The target is a DUF2867 domain-containing protein from Aggregatilinea, or possibly one domain of it: MDHGIEYARQFPALAAYMDDADHIDIKHIDARLDLRAFVAATMTYEPGWMVALYRIRERLVRVLGIPSDGVPIGQGQTRPEDLVFAPGGKVSFFNTLAAEEDRFWLGAVDDTHLSAGAAIVAEPLGEGVNRFYTITVVHYHNQRGRVYFNIIRPFHHLVVYTSMRSAIRRSHAAA

The starting design is a 69-residue minibinder: EDALERFFEENPDAAEDFMEKMKAFLKERKKAGTLTDQDIVDFFKKNGPGEPSKSELKFYKLLFKAFLQ

In silico complex, binder last:
Amino acid sequence: MDHGIEYARQFPALAAYMDDADHIDIKHIDARLDLRAFVAATMTYEPGWMVALYRIRERLVRVLGIPSDGVPIGQGQTRPEDLVFAPGGKVSFFNTLAAEEDRFWLGAVDDTHLSAGAAIVAEPLGEGVNRFYTITVVHYHNQRGRVYFNIIRPFHHLVVYTSMRSAIRRSHAAA
Amino acid sequence: EDALERFFEENPDAAEDFMEKMKAFLKERKKAGTLTDQDIVDFFKKNGPGEPSKSELKFYKLLFKAFLQ
Repeated sequence: MDHGIEYARQFPALAAYMDDADHIDIKHIDARLDLRAFVAATMTYEPGWMVALYRIRERLVRVLGIPSDGVPIGQGQTRPEDLVFAPGGKVSFFNTLAAEEDRFWLGAVDDTHLSAGAAIVAEPLGEGVNRFYTITVVHYHNQRGRVYFNIIRPFHHLVVYTSMRSAIRRSHAAA
Repeated sequence: EDALERFFEENPDAAEDFMEKMKAFLKERKKAGTLTDQDIVDFFKKNGPGEPSKSELKFYKLLFKAFLQ
């Protein structure tokens, strides 16, 4: 078992959400940031190419015959202090399911074809440095959800990876 | 899609550049009104991990053609 997955499972909300998942992936990066700063930088990063990709996603969903509400795009960057770290709050298009200050944030989107969750977990390494795990959890609701995710899968990894690196560029922390 | 995922893992600094080039490519193809299989193959050979496999090409065709609709 990946250490980051094991570390995340210490939190009951994360363990529960990961149970019976159809897809789990994990990435990590070390940064001199607190959790709010990392979540704000990572989850609200929206460069022009990423906006274009979300527009393509909307067309792909229609081609696949998936009823979907679309994703809100162009929300801009959110300051760490303006994040609502509580159930019912939102970060980007994710609804916060659970959070503990400086420990973890779990957000999810539930759609007709799949549910997608993002968990960000901070493991302190000392001297203000955290190892941040970004965990993607997908639960398919039908075959179209599985097909959809397999089509977008490589771009999903690109989006997550570049978003995490954006947090490093906006900070003074060493990687 | 193992090849593209592996490419980004091995070339982290190239990831945003690749996406900017993909955006520009698709915008130009939309303006031109055409997108051939060879156009897609050439894009990935020049800017990505190399020539896509037949199965990879099927996925890229679906994705890129959705953009042009």

The site is mostly helical. On the target, Trp49, Ile56, Ile151, Phe155 and Leu158 offer a hydrophobic surface, while Arg59, Arg165 and Arg169 add positive charge. The binder meets them with its first, second and fourth helices. All structures and binding outcomes here come from prediction, not measurement. Each trial makes one substitution in the parent sequence, meaning the best binder so far.

## Trial 1: Glu16

With aspartate in place of Glu16, the binder is predicted to be looser than the parent sequence. From the second helix, the glutamate hydrogen-bonds to target Tyr45, forms a salt bridge with Arg169, and rests against Trp49 and Thr162. Aspartate keeps the charge but is a carbon shorter, so it may not reach these partners. The variant cannot be placed reliably on the target.

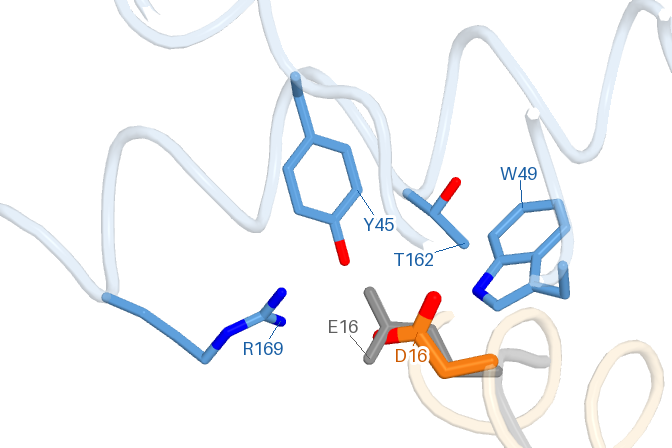
Aspartate (orange) in place of Glu16 (gray), overlaid on the parent's pose, with target Tyr45, Trp49, Thr162 and Arg169 in blue. Dashes in these pictures mark polar contacts in a single prediction; a bond that most other predictions lack is treated as absent in the text.

## Trial 2: Phe67

Once leucine stands in place of Phe67, affinity is expected to be lower. This fourth-helix phenylalanine lies against target Ile56, and its backbone hydrogen-bonds to Arg59. The variant's binding position is uncertain, but leucine has the same backbone, so the missing ring is the likelier cause.

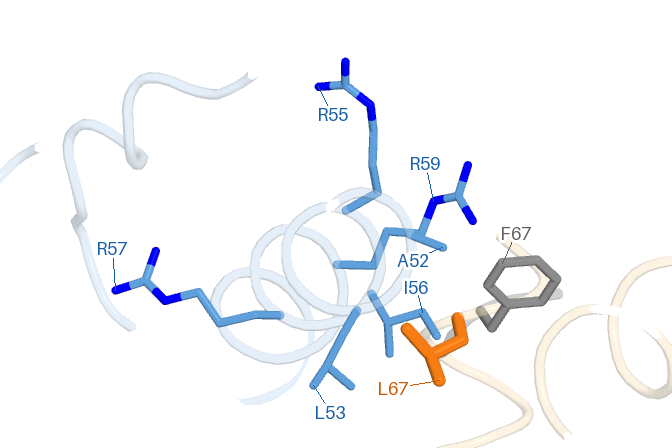
Leucine in place of Phe67, overlaid on the parent's pose near target Ala52, Arg55, Ile56 and Arg59.

## Trial 3: Leu62

Relative to the parent sequence, a binder with histidine in place of Leu62 is predicted to bind worse. The leucine, on the fourth helix, touches target Leu60 and Ile151. No dependable arrangement emerges for histidine, whose polar ring is probably a poor partner for those hydrocarbon side chains.

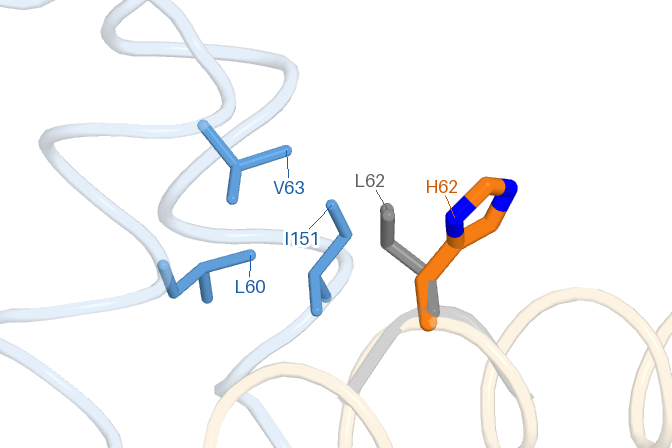
Histidine in place of Leu62, overlaid on the parent's pose beside target Leu60, Val63 and Ile151.

## Trial 4: Leu63

Here phenylalanine in place of Leu63 raises predicted binding. The leucine reaches from the fourth helix to target Ile56 and Phe155. Phenylalanine keeps those partners and adds Leu53, Ile151 and Ile152, suggesting that its broad ring fills hydrophobic space that leucine leaves open. The substitution is carried forward.

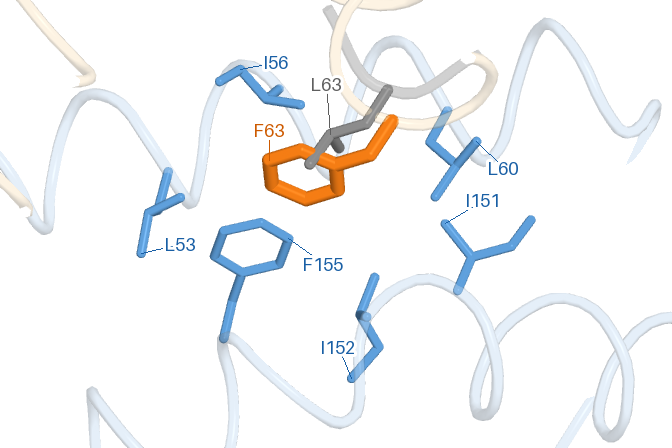
Phenylalanine in place of Leu63, among target Leu53, Ile56, Ile151, Ile152 and Phe155.

## Trial 5: Glu9

With arginine in place of Glu9, the binder is modelled to hold the target about as strongly as before. The first-helix glutamate only grazes target Tyr161, whereas arginine lies against it. Elsewhere, binder Glu5 gains a salt bridge with target Arg153 and binder Ala15 meets target Leu158, but binder Lys23 leaves target Trp49. These shifts may cancel out, and Glu9 stays.

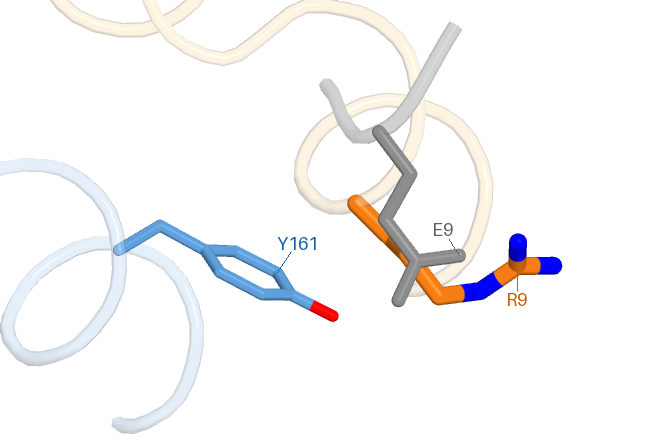
Arginine in place of Glu9, beside target Tyr161.

## Trial 6: Met19

Serine in place of Met19 gives a binder predicted to be far looser than the parent sequence. The methionine extends from the second helix to target Trp49, Leu53 and Leu158. Small, polar serine probably leaves that hydrophobic patch uncovered, and the variant has no convincing fit to the target.

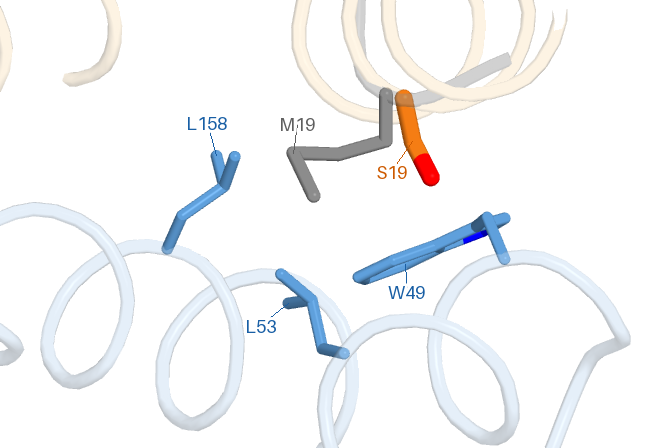
Serine in place of Met19, overlaid on the parent's pose with target Trp49, Leu53 and Leu158.

## Trial 7: Met22

Once tryptophan is in place of Met22, computed affinity is much lower. A helical turn beyond binder Met19, this methionine contacts target Leu53 and Phe155. Tryptophan is also hydrophobic, but its rigid double ring may not fit where a flexible chain does. The modelled complex is too uncertain to confirm that.

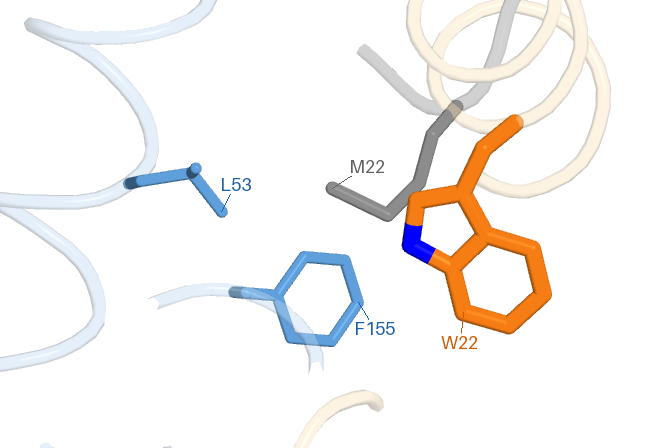
Tryptophan in place of Met22, with target Leu53 and Phe155.

## Trial 8: Phe63

Compared with the parent sequence, a binder with aspartate in place of Phe63 is expected to bind far worse. The ring sits among target Leu53, Ile56, Ile151, Ile152 and Phe155, while the variant finds no reliable position. Burying a charge there would mean stripping away its water with no opposite charge to compensate, which plausibly adds to the cost of losing the ring.

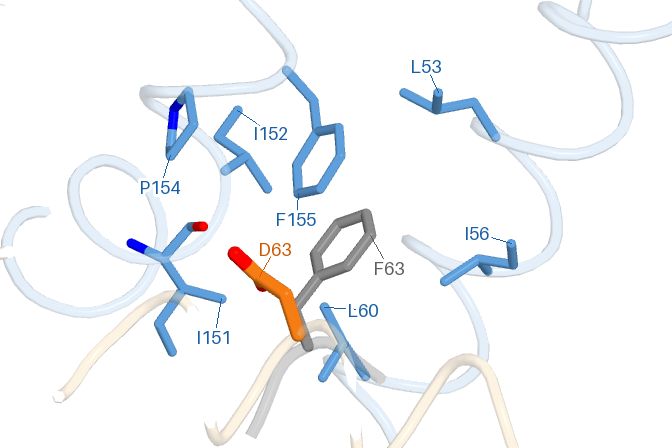
Aspartate in place of Phe63, with target Leu53, Ile56, Ile151, Ile152 and Phe155.

## Trial 9: Glu1

Here aspartate in place of Glu1 keeps predicted binding roughly steady. Neither residue makes lasting contact with the target from the binder's opening loop. Binder Leu4 loses touch with target Pro154, and binder Ala66 with target Arg59, at no evident cost. The shortening that hurts at binder position 16 seems harmless where there is no partner to reach. Glu1 stays.

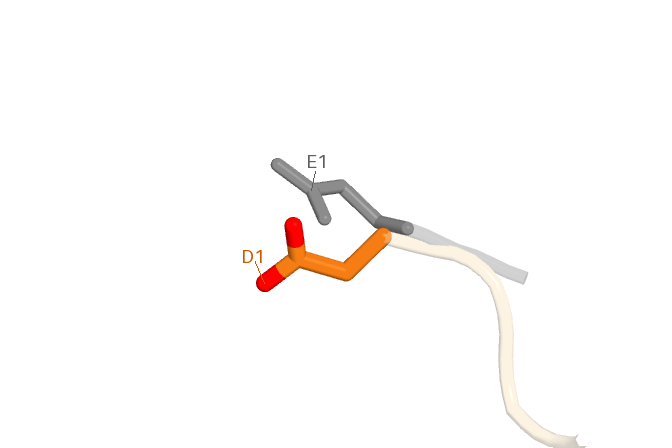
Aspartate in place of Glu1, with no target residue near enough to draw.

## Trial 10: Phe67

With tyrosine in place of Phe67, the binder is predicted to grip the target more strongly. Tyrosine preserves the contact with target Ile56 and the backbone hydrogen bond to Arg59, and also meets Ala52 and Arg55. No new hydrogen bond appears, so the hydroxyl may help simply by extending the ring's reach. That reading also fits the poorer result with the smaller leucine. Tyr67 joins the parent sequence.

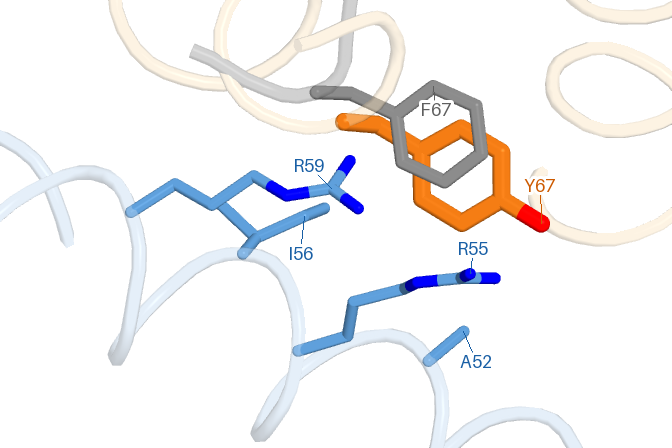
Tyrosine in place of Phe67, with target Ala52, Arg55, Ile56 and Arg59.

## Trial 11: Leu68

Aspartate in place of Leu68 leaves the modelled binder far looser than the parent sequence. The leucine, near the end of the fourth helix, only brushes target Arg59, and the variant cannot be positioned with confidence. So light a contact does not explain the loss. Aspartate may instead disturb the helix or the binder's own packing.

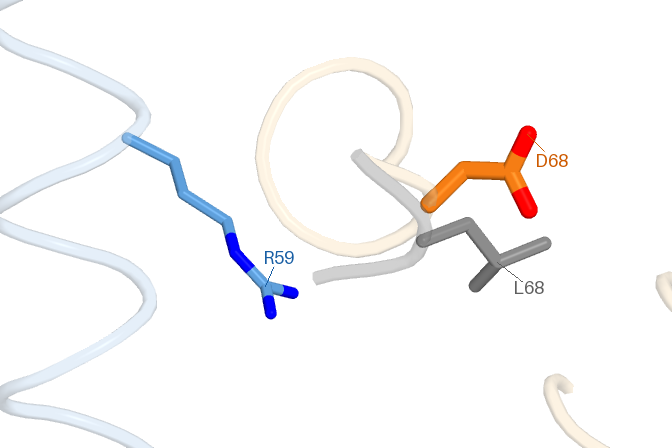
Aspartate in place of Leu68, near target Arg59.

## Trial 12: Phe63

Once tryptophan sits in place of Phe63, affinity is expected to be much lower. Phenylalanine's fit between target Leu53, Ile56, Ile151, Ile152 and Phe155 gives way to an ill-defined complex. Taken together, the variants suggest a hydrophobic pocket of limited size: leucine underfills it, aspartate mismatches its chemistry, and tryptophan crowds it.

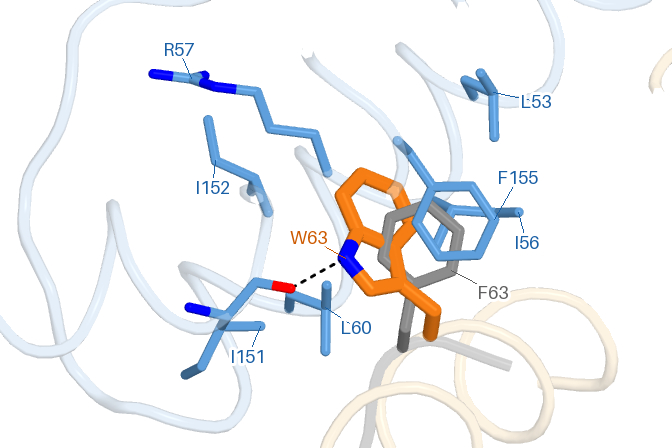
Tryptophan in place of Phe63, among target Leu53, Ile56, Ile151, Ile152 and Phe155.

## Trial 13: Lys30

Relative to the parent sequence, a binder with histidine in place of Lys30 is computed to bind far worse. The second-helix lysine lies near target Arg59, another positive charge, whereas histidine has no stable target contact. Binder Ala15 gains contact with target Leu158, and binder Glu20 loses it with target Trp49. Easing a repulsion would ordinarily help, so these contacts leave the result unexplained.

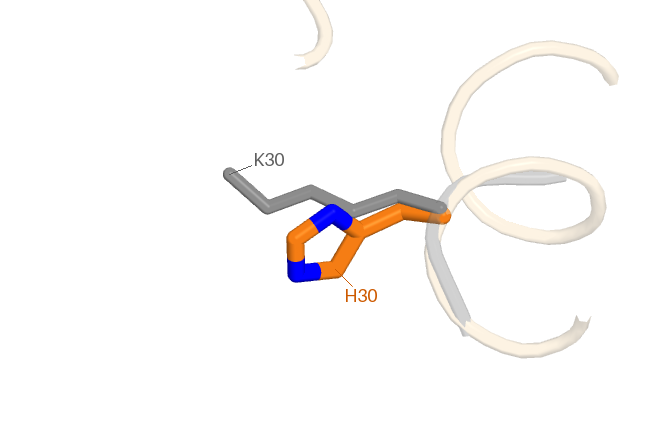
Histidine in place of Lys30, with the parent overlaid on the new pose and no target residue near enough to draw.

## Trial 14: Asp13

Here threonine in place of Asp13 lowers predicted binding. The aspartate, early in the second helix, forms a salt bridge with target Arg165, while neutral threonine finds no lasting partner. Binder Glu16 also loses its hydrogen bond to target Tyr45, and binder Glu20 its contact with target Trp49. The bridge may therefore help seat this whole stretch of helix.

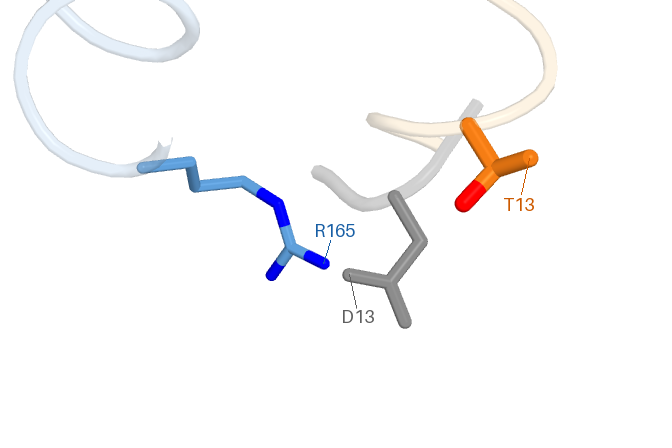
Threonine in place of Asp13, near target Arg165.

## Trial 15: Leu4

With isoleucine in place of Leu4, the binder is expected to bind more strongly. Both residues reach from the first helix to target Pro154 and Phe155, but isoleucine also touches Leu158. The two are the same size, so the gain probably reflects shape, as isoleucine branches closer to the backbone. Ile4 is carried forward.

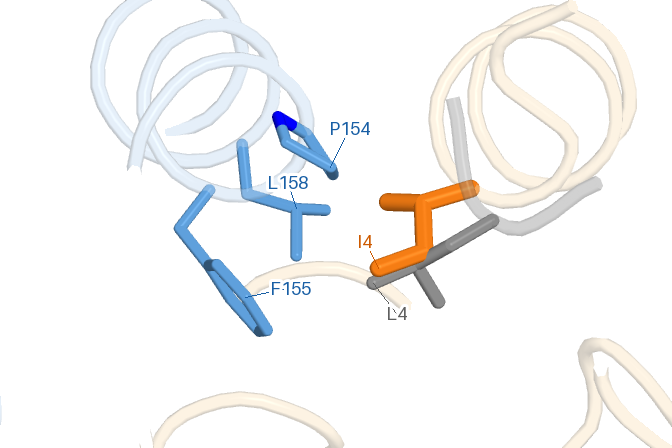
Isoleucine in place of Leu4, with target Pro154, Phe155 and Leu158.

## Trial 16: Phe59

Leucine in place of Phe59 yields a binder predicted to be tighter than the parent sequence. The fourth-helix ring presses on target Asn150 and Ile151, which leucine only skims. Meanwhile, binder Pro12 gains contact with target Tyr161. The local contacts do not explain the improvement, though a smaller side chain might let the binder settle better elsewhere. Leu59 is kept.

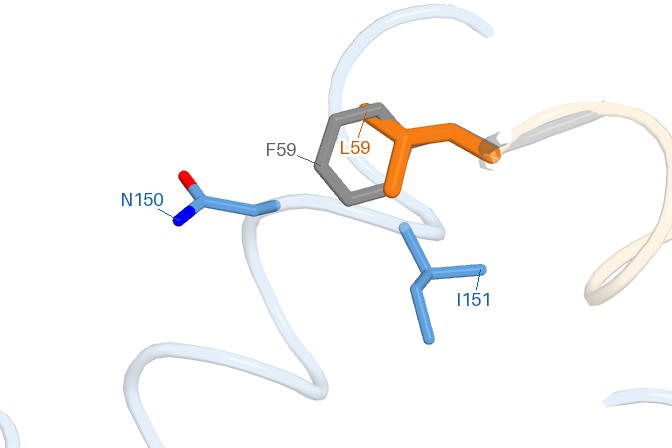
Leucine in place of Phe59, beside target Asn150 and Ile151.

## Trial 17: Leu62

Once isoleucine is in place of Leu62, predicted affinity is essentially unchanged. Either side chain rests on target Ile151. Alongside the histidine result, this suggests that hydrophobic character matters more here than branching. Leu62 stays.

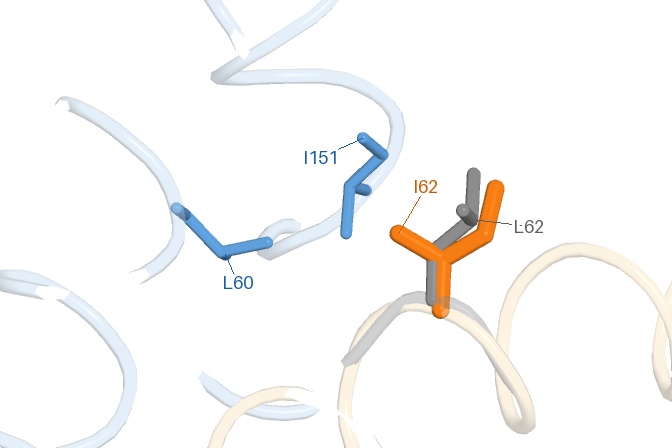
Isoleucine in place of Leu62, with target Leu60 and Ile151.

## The resulting design

The best design overall has this sequence: EDAIERFFEENPDAAEDFMEKMKAFLKERKKAGTLTDQDIVDFFKKNGPGEPSKSELKLYKLFFKAYLQ

It carries isoleucine in place of Leu4, leucine in place of Phe59, phenylalanine in place of Leu63 and tyrosine in place of Phe67. It is predicted to bind far better than the starting design, with a confidently modelled interface.

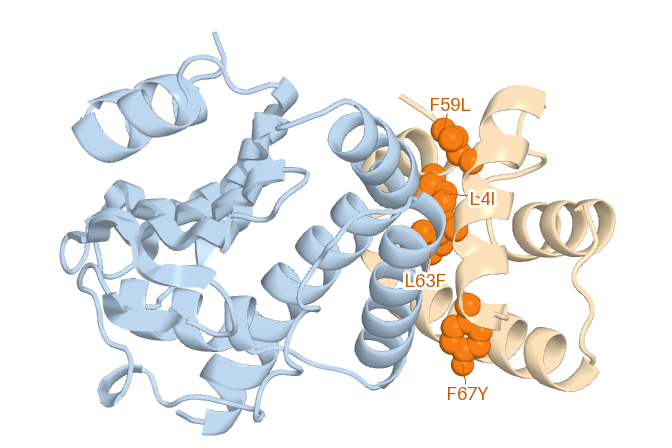
The final complex, with the target pale blue, the binder pale orange and the substituted side chains as orange spheres.

## What this target wants

The predictions favor hydrophobic side chains of carefully matched size. On the binder's fourth helix, that means phenylalanine at 63 for the pocket around target Ile56 and Phe155, tyrosine at 67, leucine or isoleucine at 62, and leucine over phenylalanine at 59. On the first helix, they prefer isoleucine at 4. On the second, they favor flexible methionines at 19 and 22, aspartate at 13 to pair with target Arg165, and glutamate at 16 to reach target Tyr45.

They weigh against tryptophan at binder positions 22 and 63, the shorter side chains tried at 16 and 67, and the polar or charged replacements tried at 19, 62 and 63. They also favor keeping binder Lys30 and Leu68, whose target contacts give little warning of how much a substitution can cost.